Redesigning a nanobody against citrate lyase acyl carrier protein

The target is citrate lyase acyl carrier protein from Klebsiella pneumoniae subsp. pneumoniae.

Target sequence: MEMKIDALAGTLESSDVMVRIGPAAQPGIQLEIDSIVKQQFGAAIEQVVRETLAQLGVKQANVVVDDKGALECVLRARVQAAALRAAQQTQLQWSQL

Starting nanobody, numbered sequentially along the chain: DVQLVESGGGLVQPGGSLRLSCAASGRTSSIINLGWFRQAPGKEREFIGAIFVGSGIPYYALSEKGRFTISRDNSKNTLYLQMNSLRPEDTAVYYCAAKVYLLVTGEREEYWGQGTLVTVSS

Modelled complex:
């Protein structure tokens, strides 16, 4: 899945997370995390982001995460939504995923 | 392993509506997509649409004409297919499917329900 435009999902409200995803010039996932719980959970947040993108088949992207204490399931949902929006997918097929 | 059980099929008149359910159980945390397929007698299995489990974003086959809506109840691991304006050509066995991503290997696996029959007839 190719990231074609910059896209956002989520909010900066308490217990939410804002995720921005866009195209990258270099291969791989360039990930920037800002979180109110970064010292305790930064590695876990990074793992969830990278795992979610791998499940979607995203191999090249710039990703910015601004976490205000989101649950893991909320973070996964925001990453997935942002990636789908950034890919500009209008016609997805079951076999491609 | 993942188990899928469809329900809600039956006989309905043309122009009617029907909602199918698919209950997912087992190792459901690894599911990335839940989808609906159908197979009419003598025909190949046809993709209808699917939903991303995380975001709840649905997507539909290119041939889908907007009569069917896919939704999911996150708290119950239940996938729904709302079918409206039903026609005789919608008569088929409807299948639920799950796509699972295996993080360690990067491989994907598919699991299928046994199907529920929908008959659209006067």
């Amino acid at each position: 899945m190719e990231m074609k435009i910059d896209a956002l999902a989520g909010t900066l409200e308490s217990s939410d997370v804002m995720v921005r995803i866009g195209p990258a010039a270099q291969p791989g996932i360039q990930l920037e995390i800002d979180s109110i719980v970064k010292q305790q959970f930064g590695a876990a947040i990074e793992q969830v982001v990278r795992e979610t993108l791998a499940q979607l088949g995203v191999k090249q992207a710039n990703v910015v995460v601004d976490d205000k204490g989101a649950l893991e399931c909320v973070l996964r949902a925001r990453v997935q939504a942002a990636a789908l929006r950034a890919a500009q997918q209008t016609q997805l097929q079951w076999s491609q995923l | 392993d993942v188990q899928l059980v469809e329900s809600g099929g039956g006989l309905v008149q043309p122009g009617g509506s029907l909602r199918l359910s698919c209950a997912a159980s087992g190792r459901t945390s690894s599911i990335i997509n839940l989808g609906w397929f159908r197979q009419a007698p003598g025909k190949e299995r046809e993709f209808i649409g699917a939903i991303f489990v995380g975001s709840g974003i649905p997507y539909y086959a290119l041939s889908e004409k907007g009569r069917f809506t896919i939704s999911r109840d996150n708290s119950k691991n239940t996938l729904y297919l709302q079918m409206n304006s039903l026609r005789p050509e919608d008569t088929a066995v409807y299948y639920c499917a799950a796509k699972v991503y295996l993080l360690v290997t990067g491989e994907r696996e598919e699991y299928w329900g046994q199907g529920t029959l929908v008959t659209v007839s006067s």

Each change is judged from a predicted interface, so structures and outcomes alike are computed, not measured.

What happens when the binder takes p.Leu34Glu, p.Phe52Leu and p.Glu110Asp together? Leu34 grazes the target's Trp94, Glu110 hydrogen-bonds to it, and Phe52 lies against target Leu56, Gln80, Leu84, Leu92 and Leu97. Computed binding goes up slightly, and all three changes are kept. Leu52 retains only Leu92, the two Trp94 contacts persist, and the backbone of binder Tyr60 gains a hydrogen bond to target Gln91. No single change can be credited.

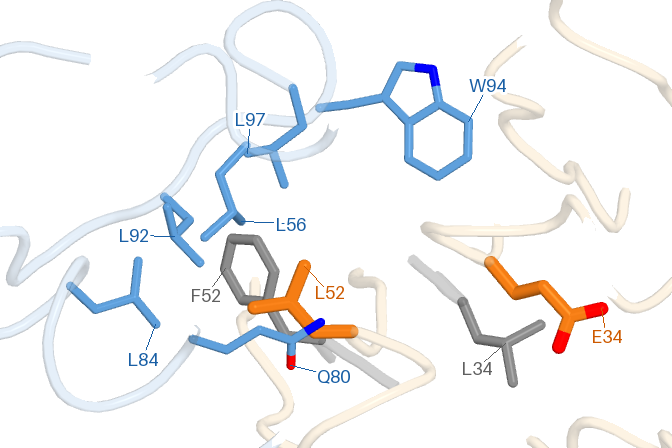
Binder changes p.Phe52Leu and p.Leu34Glu, with old side chains gray, new ones orange, and target residues, including Leu92 and Trp94, blue. These views use one predicted model apiece and draw its polar contacts as dashes; the text counts only contacts that most of the models share.

How does the best design so far respond to p.Asn33Gln, p.Ser55Phe and p.Ala97Tyr? Binder Asn33 and Ala97 touch target Trp94, while Ser55 hydrogen-bonds to target Gln80. Predicted affinity decreases sharply, and the changes are dropped. The binder cannot be placed reliably; crowding around Trp94 and loss of the serine hydroxyl are both plausible causes.

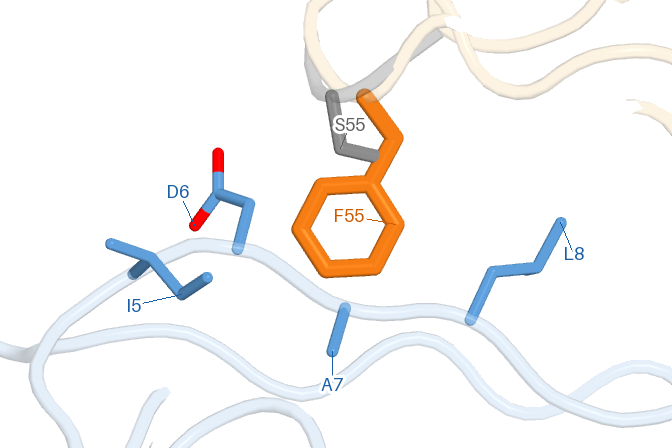
The p.Ser55Phe site, with the old binder overlaid on the new pose, near target Ile5, Asp6, Ala7 and Leu8.

What about p.Ser55Thr, p.Tyr101Leu and p.Asp110Trp? In the binder, Ser55 bonds to target Gln80, Tyr101 rests on target Ala54 and Gln55, and Asp110 bonds to target Trp94. The calculation strongly disfavors this set, which is discarded. With no dependable pose, the cause is uncertain, though tryptophan cannot accept a hydrogen bond as aspartate does.

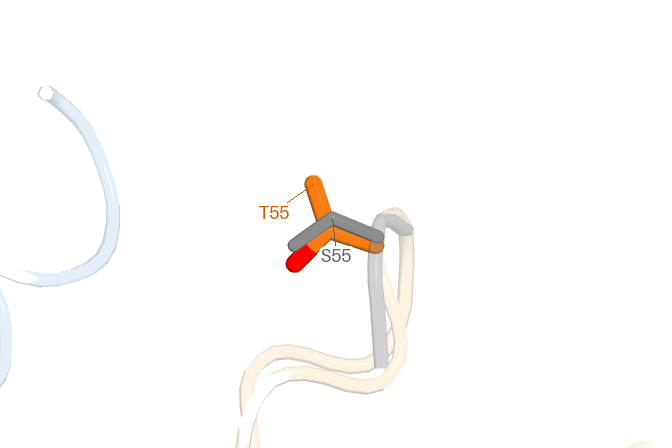
The p.Ser55Thr site, with the old binder overlaid on the new pose.

Does p.Arg108Lys matter, given that the arginine hydrogen-bonds to the target backbone at Ala54 and Gln55 and touches Leu97? Computed binding is about the same, so arginine stays. Lysine bonds to the backbone of target Gln55 and Leu97, suggesting that either long, positive side chain can serve.

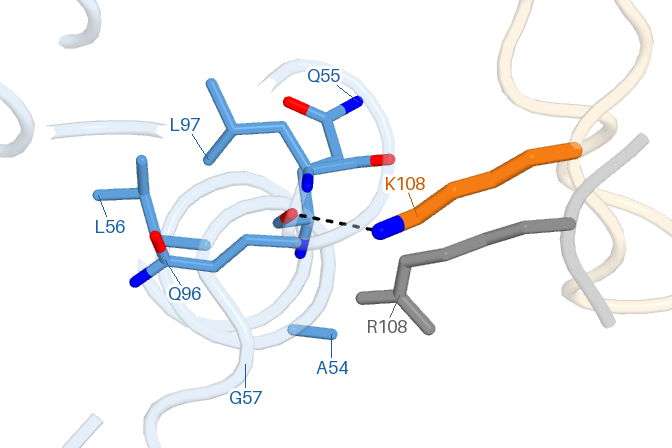
Binder p.Arg108Lys beside target Ala54, Gln55 and Leu97.

What does p.Asn33Ile do to a polar contact with target Trp94? Predicted affinity decreases, and asparagine remains. Isoleucine reaches target Leu92, Trp94 and Leu97, but binder Phe47 loses Trp94 and binder Leu52 loses Leu92. The branched side chain may win its contacts at its neighbors' expense.

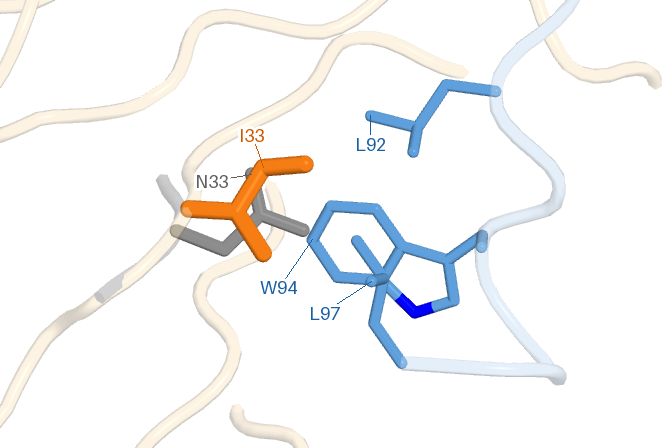
Binder p.Asn33Ile with target Leu92, Trp94 and Leu97.

What follows from p.Leu103Arg, where the leucine lies against target Glu51? Computed binding goes up, and the change is carried forward. Arginine forms a salt bridge with Glu51, so the gain probably comes from giving this acidic helix residue a positive partner in place of a hydrocarbon.

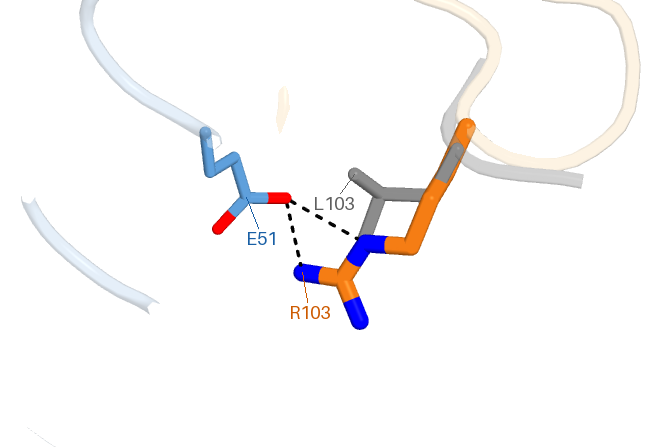
Binder p.Leu103Arg opposite target Glu51.

How does p.Ala50Tyr fare, with the alanine's methyl group against target Trp94? It is computed to be highly unfavorable, and alanine stays. No trustworthy pose emerges, probably because the space beside the tryptophan cannot hold another ring.

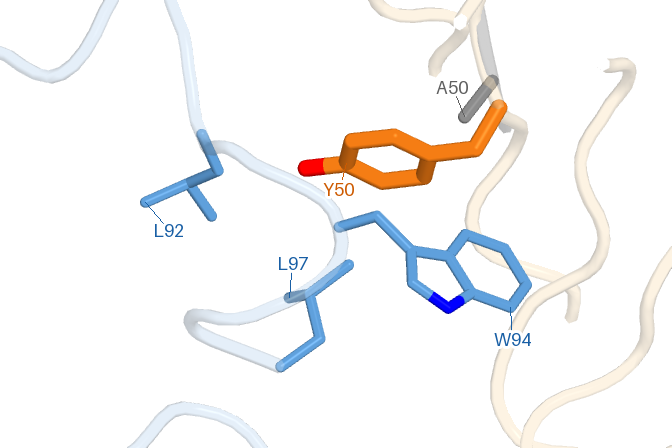
Binder p.Ala50Tyr with target Leu92, Trp94 and Leu97.

What comes of combining p.Val53Leu, p.Tyr59Phe and p.Arg108Ile? Binder Val53 has no lasting contact, Tyr59 touches target Leu92, Gln93 and Leu97, and Arg108 bonds to the target backbone. Computed binding goes down steeply, and none is kept. The pose is uncertain, but isoleucine's side chain cannot donate the arginine's hydrogen bonds, which may contribute.

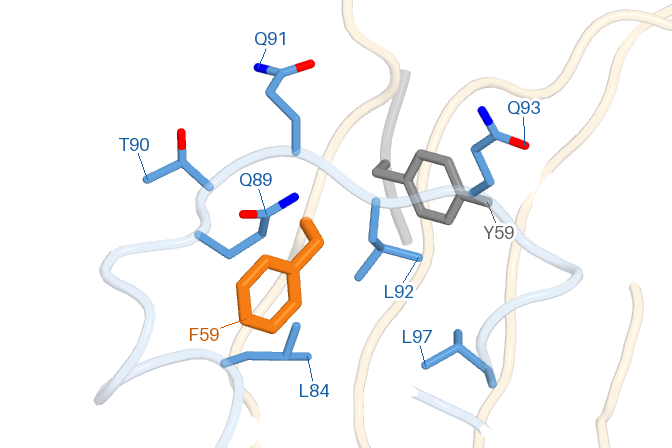
Binder p.Tyr59Phe among target Leu84, Gln89 through Gln93, and Leu97.

What is the effect of p.Lys99Tyr, where the lysine lies along target Trp94 and Leu97? Predicted affinity decreases greatly, so lysine remains. The complex has no reliable arrangement, perhaps because a rigid ring cannot follow the path of a slender, flexible chain.

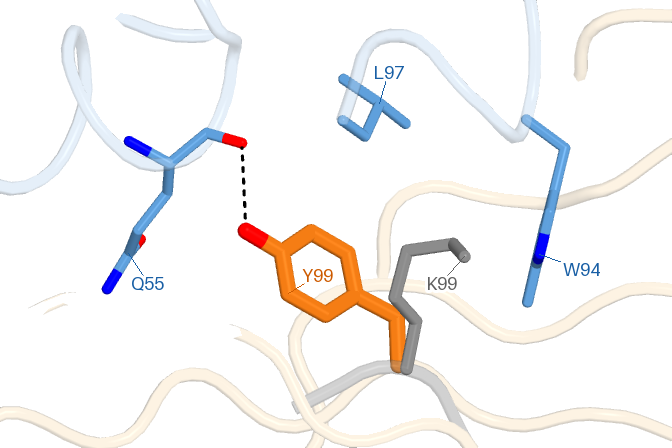
Binder p.Lys99Tyr with target Gln55, Trp94 and Leu97.

And if p.Asn33Tyr and p.Ala97Phe replace two binder residues that touch target Trp94? The pair is strongly disfavored by the calculation and is set aside. The binder finds no convincing placement; the two rings may fill space that the tryptophan needs.

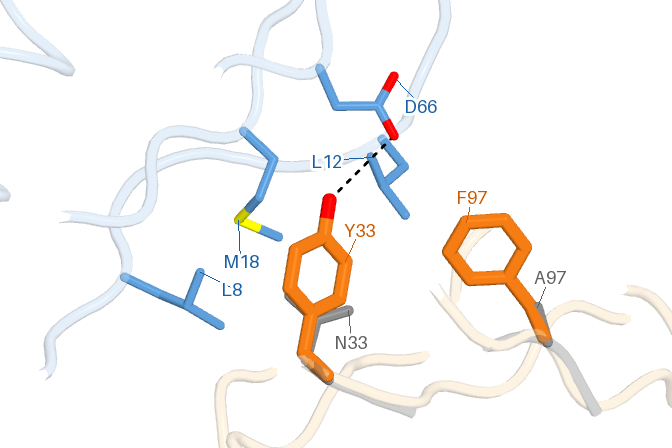
The p.Asn33Tyr and p.Ala97Phe sites, with the old binder overlaid on the new pose, near target Leu8, Leu12, Met18 and Asp66.

What does p.Ala97Thr alone do to that alanine's contact with target Trp94? Predicted affinity increases slightly, and threonine joins the best design so far. It still touches Trp94, while binder Tyr59 loses target Leu97. A little extra bulk seems to fit, though the contacts do not explain the gain.

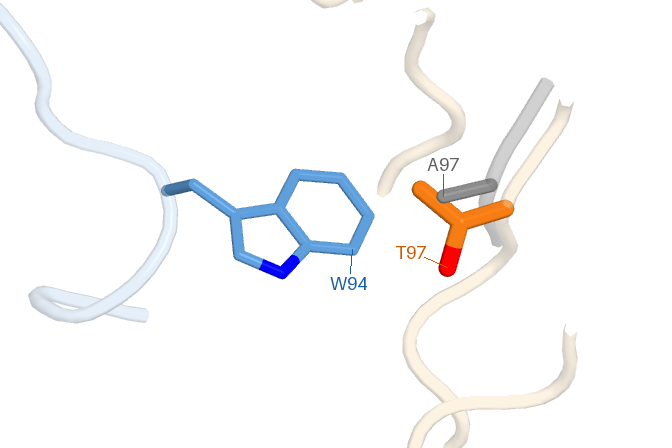
Binder p.Ala97Thr next to target Trp94.

How do p.Ile57Trp and p.Asp110Trp work out, when the isoleucine only brushes target Leu84 and the aspartate bonds to target Trp94? Computed binding goes far down, and both are dropped. No reliable pose results. Both designs with binder Trp110 fare badly, which casts suspicion on that change without isolating it.

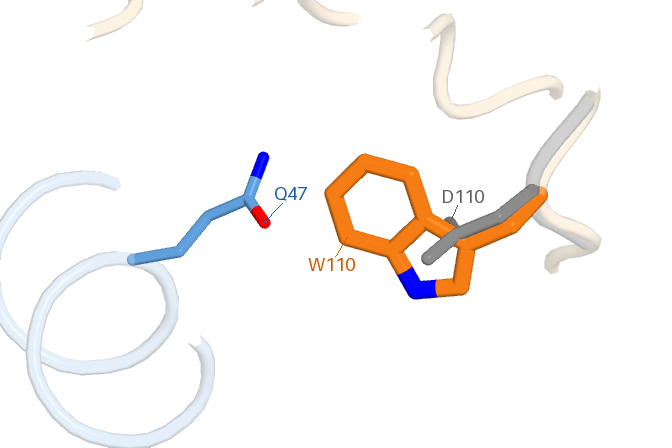
The p.Asp110Trp site, with the old binder overlaid on the new pose, near target Gln47.

What happens with p.Tyr101Trp, where the tyrosine covers target Ala54 and Gln55? Predicted affinity holds roughly steady, and tyrosine stays. Tryptophan covers the same two residues, so this stretch of helix appears to accept either flat ring.

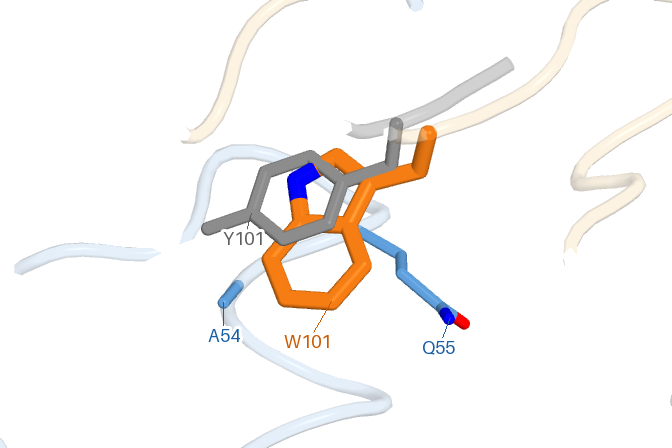
Binder p.Tyr101Trp against target Ala54 and Gln55.

What of p.Asn33Ala, p.Gly54Ala and p.Arg108Lys together? Binder Asn33 touches target Trp94, Gly54 skims target Arg76, Ala77 and Gln80, and Arg108 bonds to the target backbone at Ala54, Gln55 and Leu97. The combination is computed to be favorable, and all three are kept. Ala33 still meets Trp94, the binder's new Ala54 rests on Arg76, and Lys108 bonds to the backbone of Gln55 and Leu97. Since lysine alone is neutral in an earlier design, the alanines may be responsible, but neither is tested separately.

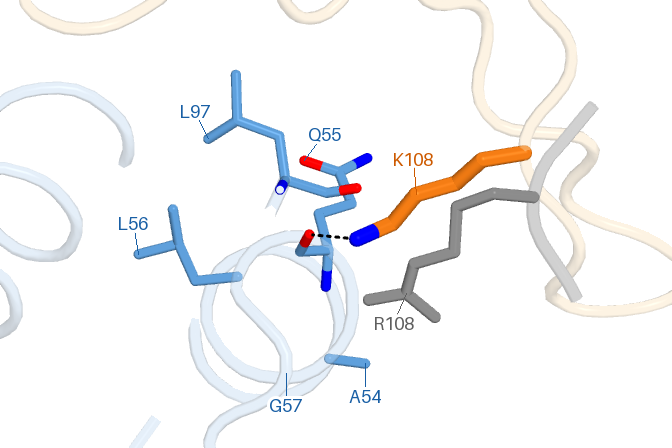
Binder p.Arg108Lys with target Ala54 through Gly57 and Leu97.

Where do p.Thr97Ala and p.Tyr101Trp lead, with the threonine on target Trp94 and the tyrosine now on target Gln55 only? Predicted affinity increases, and both are carried forward. Binder Ala97 keeps Trp94, although Ala33 loses it, and Trp101 spans target Glu51, Ala54 and Gln55. Neither residue outperforms its alternative in earlier designs, so context seems to matter: the larger ring may recover contact that tyrosine has lost.

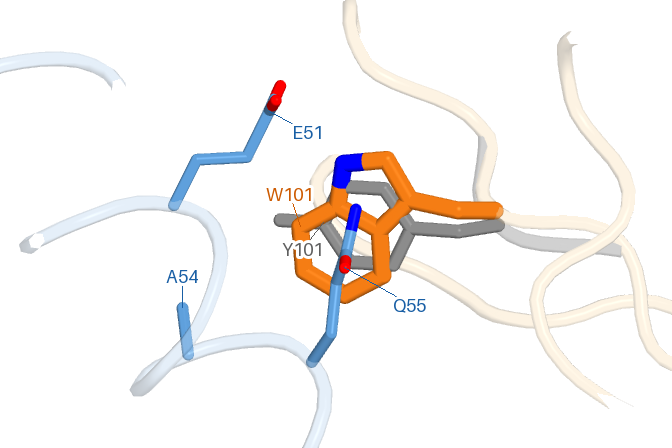
Binder p.Tyr101Trp with target Glu51, Ala54 and Gln55.

What does p.Pro58Thr do, given that the proline has no lasting contact with the target? The calculation favors it, and it is kept. Threonine makes no steady contact either, but binder Ile57 takes over target Leu84 from binder Leu52. Removing proline may let the loop settle differently, an indirect effect at most.

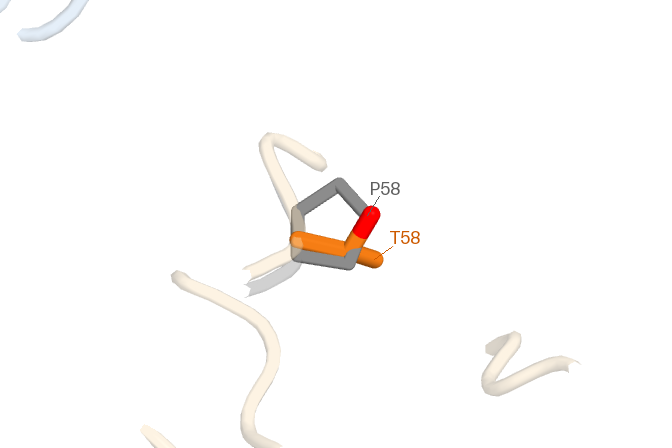
The binder's p.Pro58Thr site.

How do p.Ser30Gly, p.Leu102Asp and p.Arg103Ser compare with the best design so far? Of the three old residues, only Arg103 steadily engages the target, pairing with its Glu51 while sitting near its positive Arg76. Computed binding hardly moves, and the changes are not adopted. Binder Ser103 only grazes Glu51. Relief of repulsion from Arg76 may offset the lost salt bridge, or the other changes may compensate.

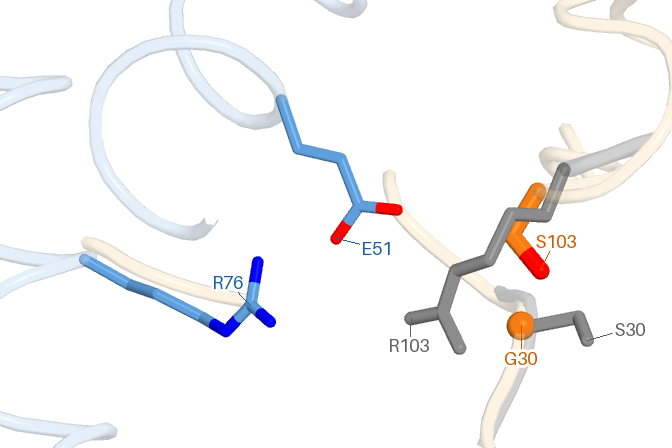
Binder p.Arg103Ser and p.Ser30Gly, with target Glu51 and Arg76.

What results from p.Gly35Ile, p.Arg103His and p.Lys108Leu? Binder Gly35 lightly touches target Trp94, Arg103 pairs with target Glu51, and Lys108 bonds to the backbone of target Gln55 and Leu97. Predicted affinity decreases steeply, and the set is discarded. His103 hydrogen-bonds to Glu51, Leu108 loses the backbone bonds, and Ile35 meets Leu97, while binder Phe37 shifts from Trp94 to target Ser95 and Leu97. Both the lost bonds and a disturbed tryptophan pocket could contribute.

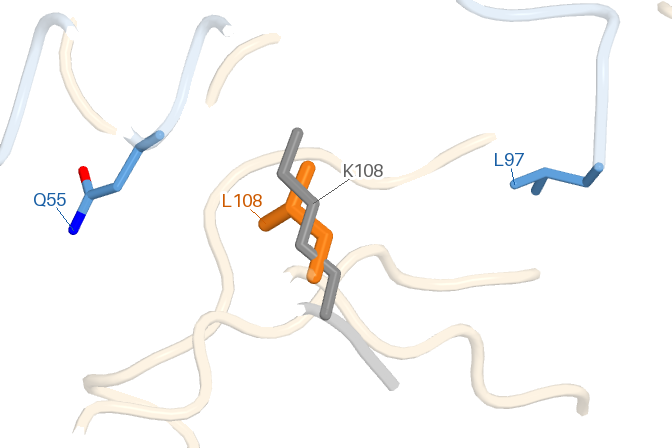
Binder p.Lys108Leu near target Gln55 and Leu97.

And what does p.Lys108Val do by itself, replacing that same partner of target Gln55 and Leu97? It is computed to be very unfavorable, so lysine stays. Valine touches Leu97 but makes no hydrogen bonds to the target, and binder Asp110 loses its hold on target Trp94. This suggests that position 108 needs a long, positive hydrogen-bond donor.

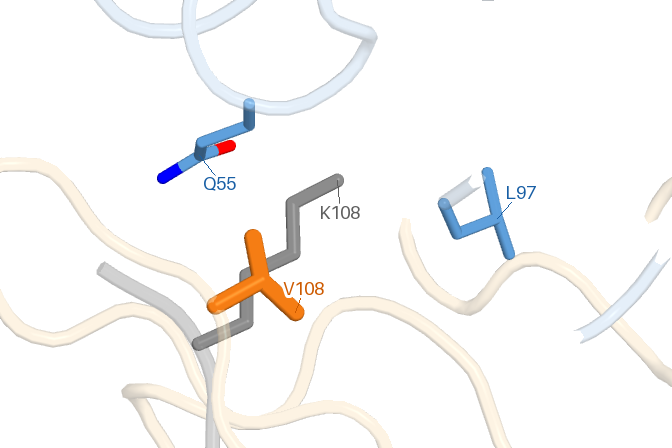
Binder p.Lys108Val near target Gln55 and Leu97.

The best design overall is the one completed by p.Pro58Thr, with predicted affinity far above that of the start. It also carries p.Asn33Ala, p.Leu34Glu, p.Phe52Leu, p.Gly54Ala, p.Tyr101Trp, p.Leu103Arg, p.Arg108Lys and p.Glu110Asp.

Its sequence: DVQLVESGGGLVQPGGSLRLSCAASGRTSSIIAEGWFRQAPGKEREFIGAILVASGITYYALSEKGRFTISRDNSKNTLYLQMNSLRPEDTAVYYCAAKVWLRVTGEKEDYWGQGTLVTVSS

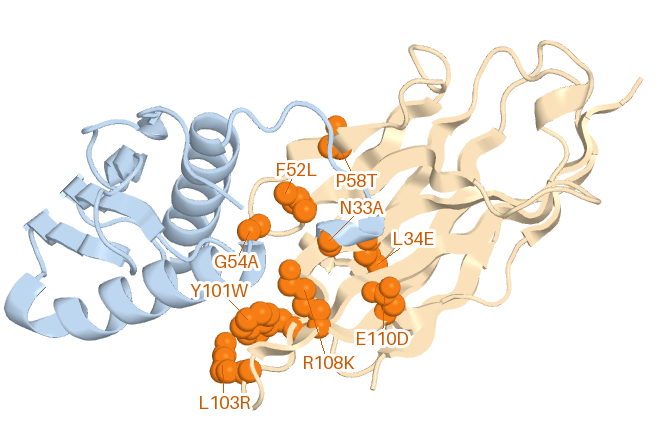
The whole final complex, with the target pale blue, the binder pale orange, and side chains that differ from the start as orange spheres.

The predictions favor a binder that encloses target Trp94, here using Phe37, Phe47, Ala50, Ala97 and Lys99, with a hydrogen bond from an acidic residue at 110. Binder positions 50 and 97 suit small side chains, and alanine serves at 33. Along the target helix bearing Glu51 and Gln55, the predictions favor an aromatic ring at binder position 101 and lysine or arginine at 108 to bond with the target backbone. Arginine at 103 is preferred to leucine, although its salt bridge appears dispensable in some combinations. Against the target stretch from Arg76 to Leu92, the binder presents a small Ala54, a hydrogen-bonding Ser55, and the hydrophobic surfaces of Leu52, Ile57 and Tyr59.

The clearest things to avoid in the binder, each disfavored by the calculation on its own, are tyrosine at 50 or 99, isoleucine at 33 and valine at 108. Aromatic rings at 97 or 110 and other hydrophobic residues at 108 also look unfavorable, though they appear only alongside other changes.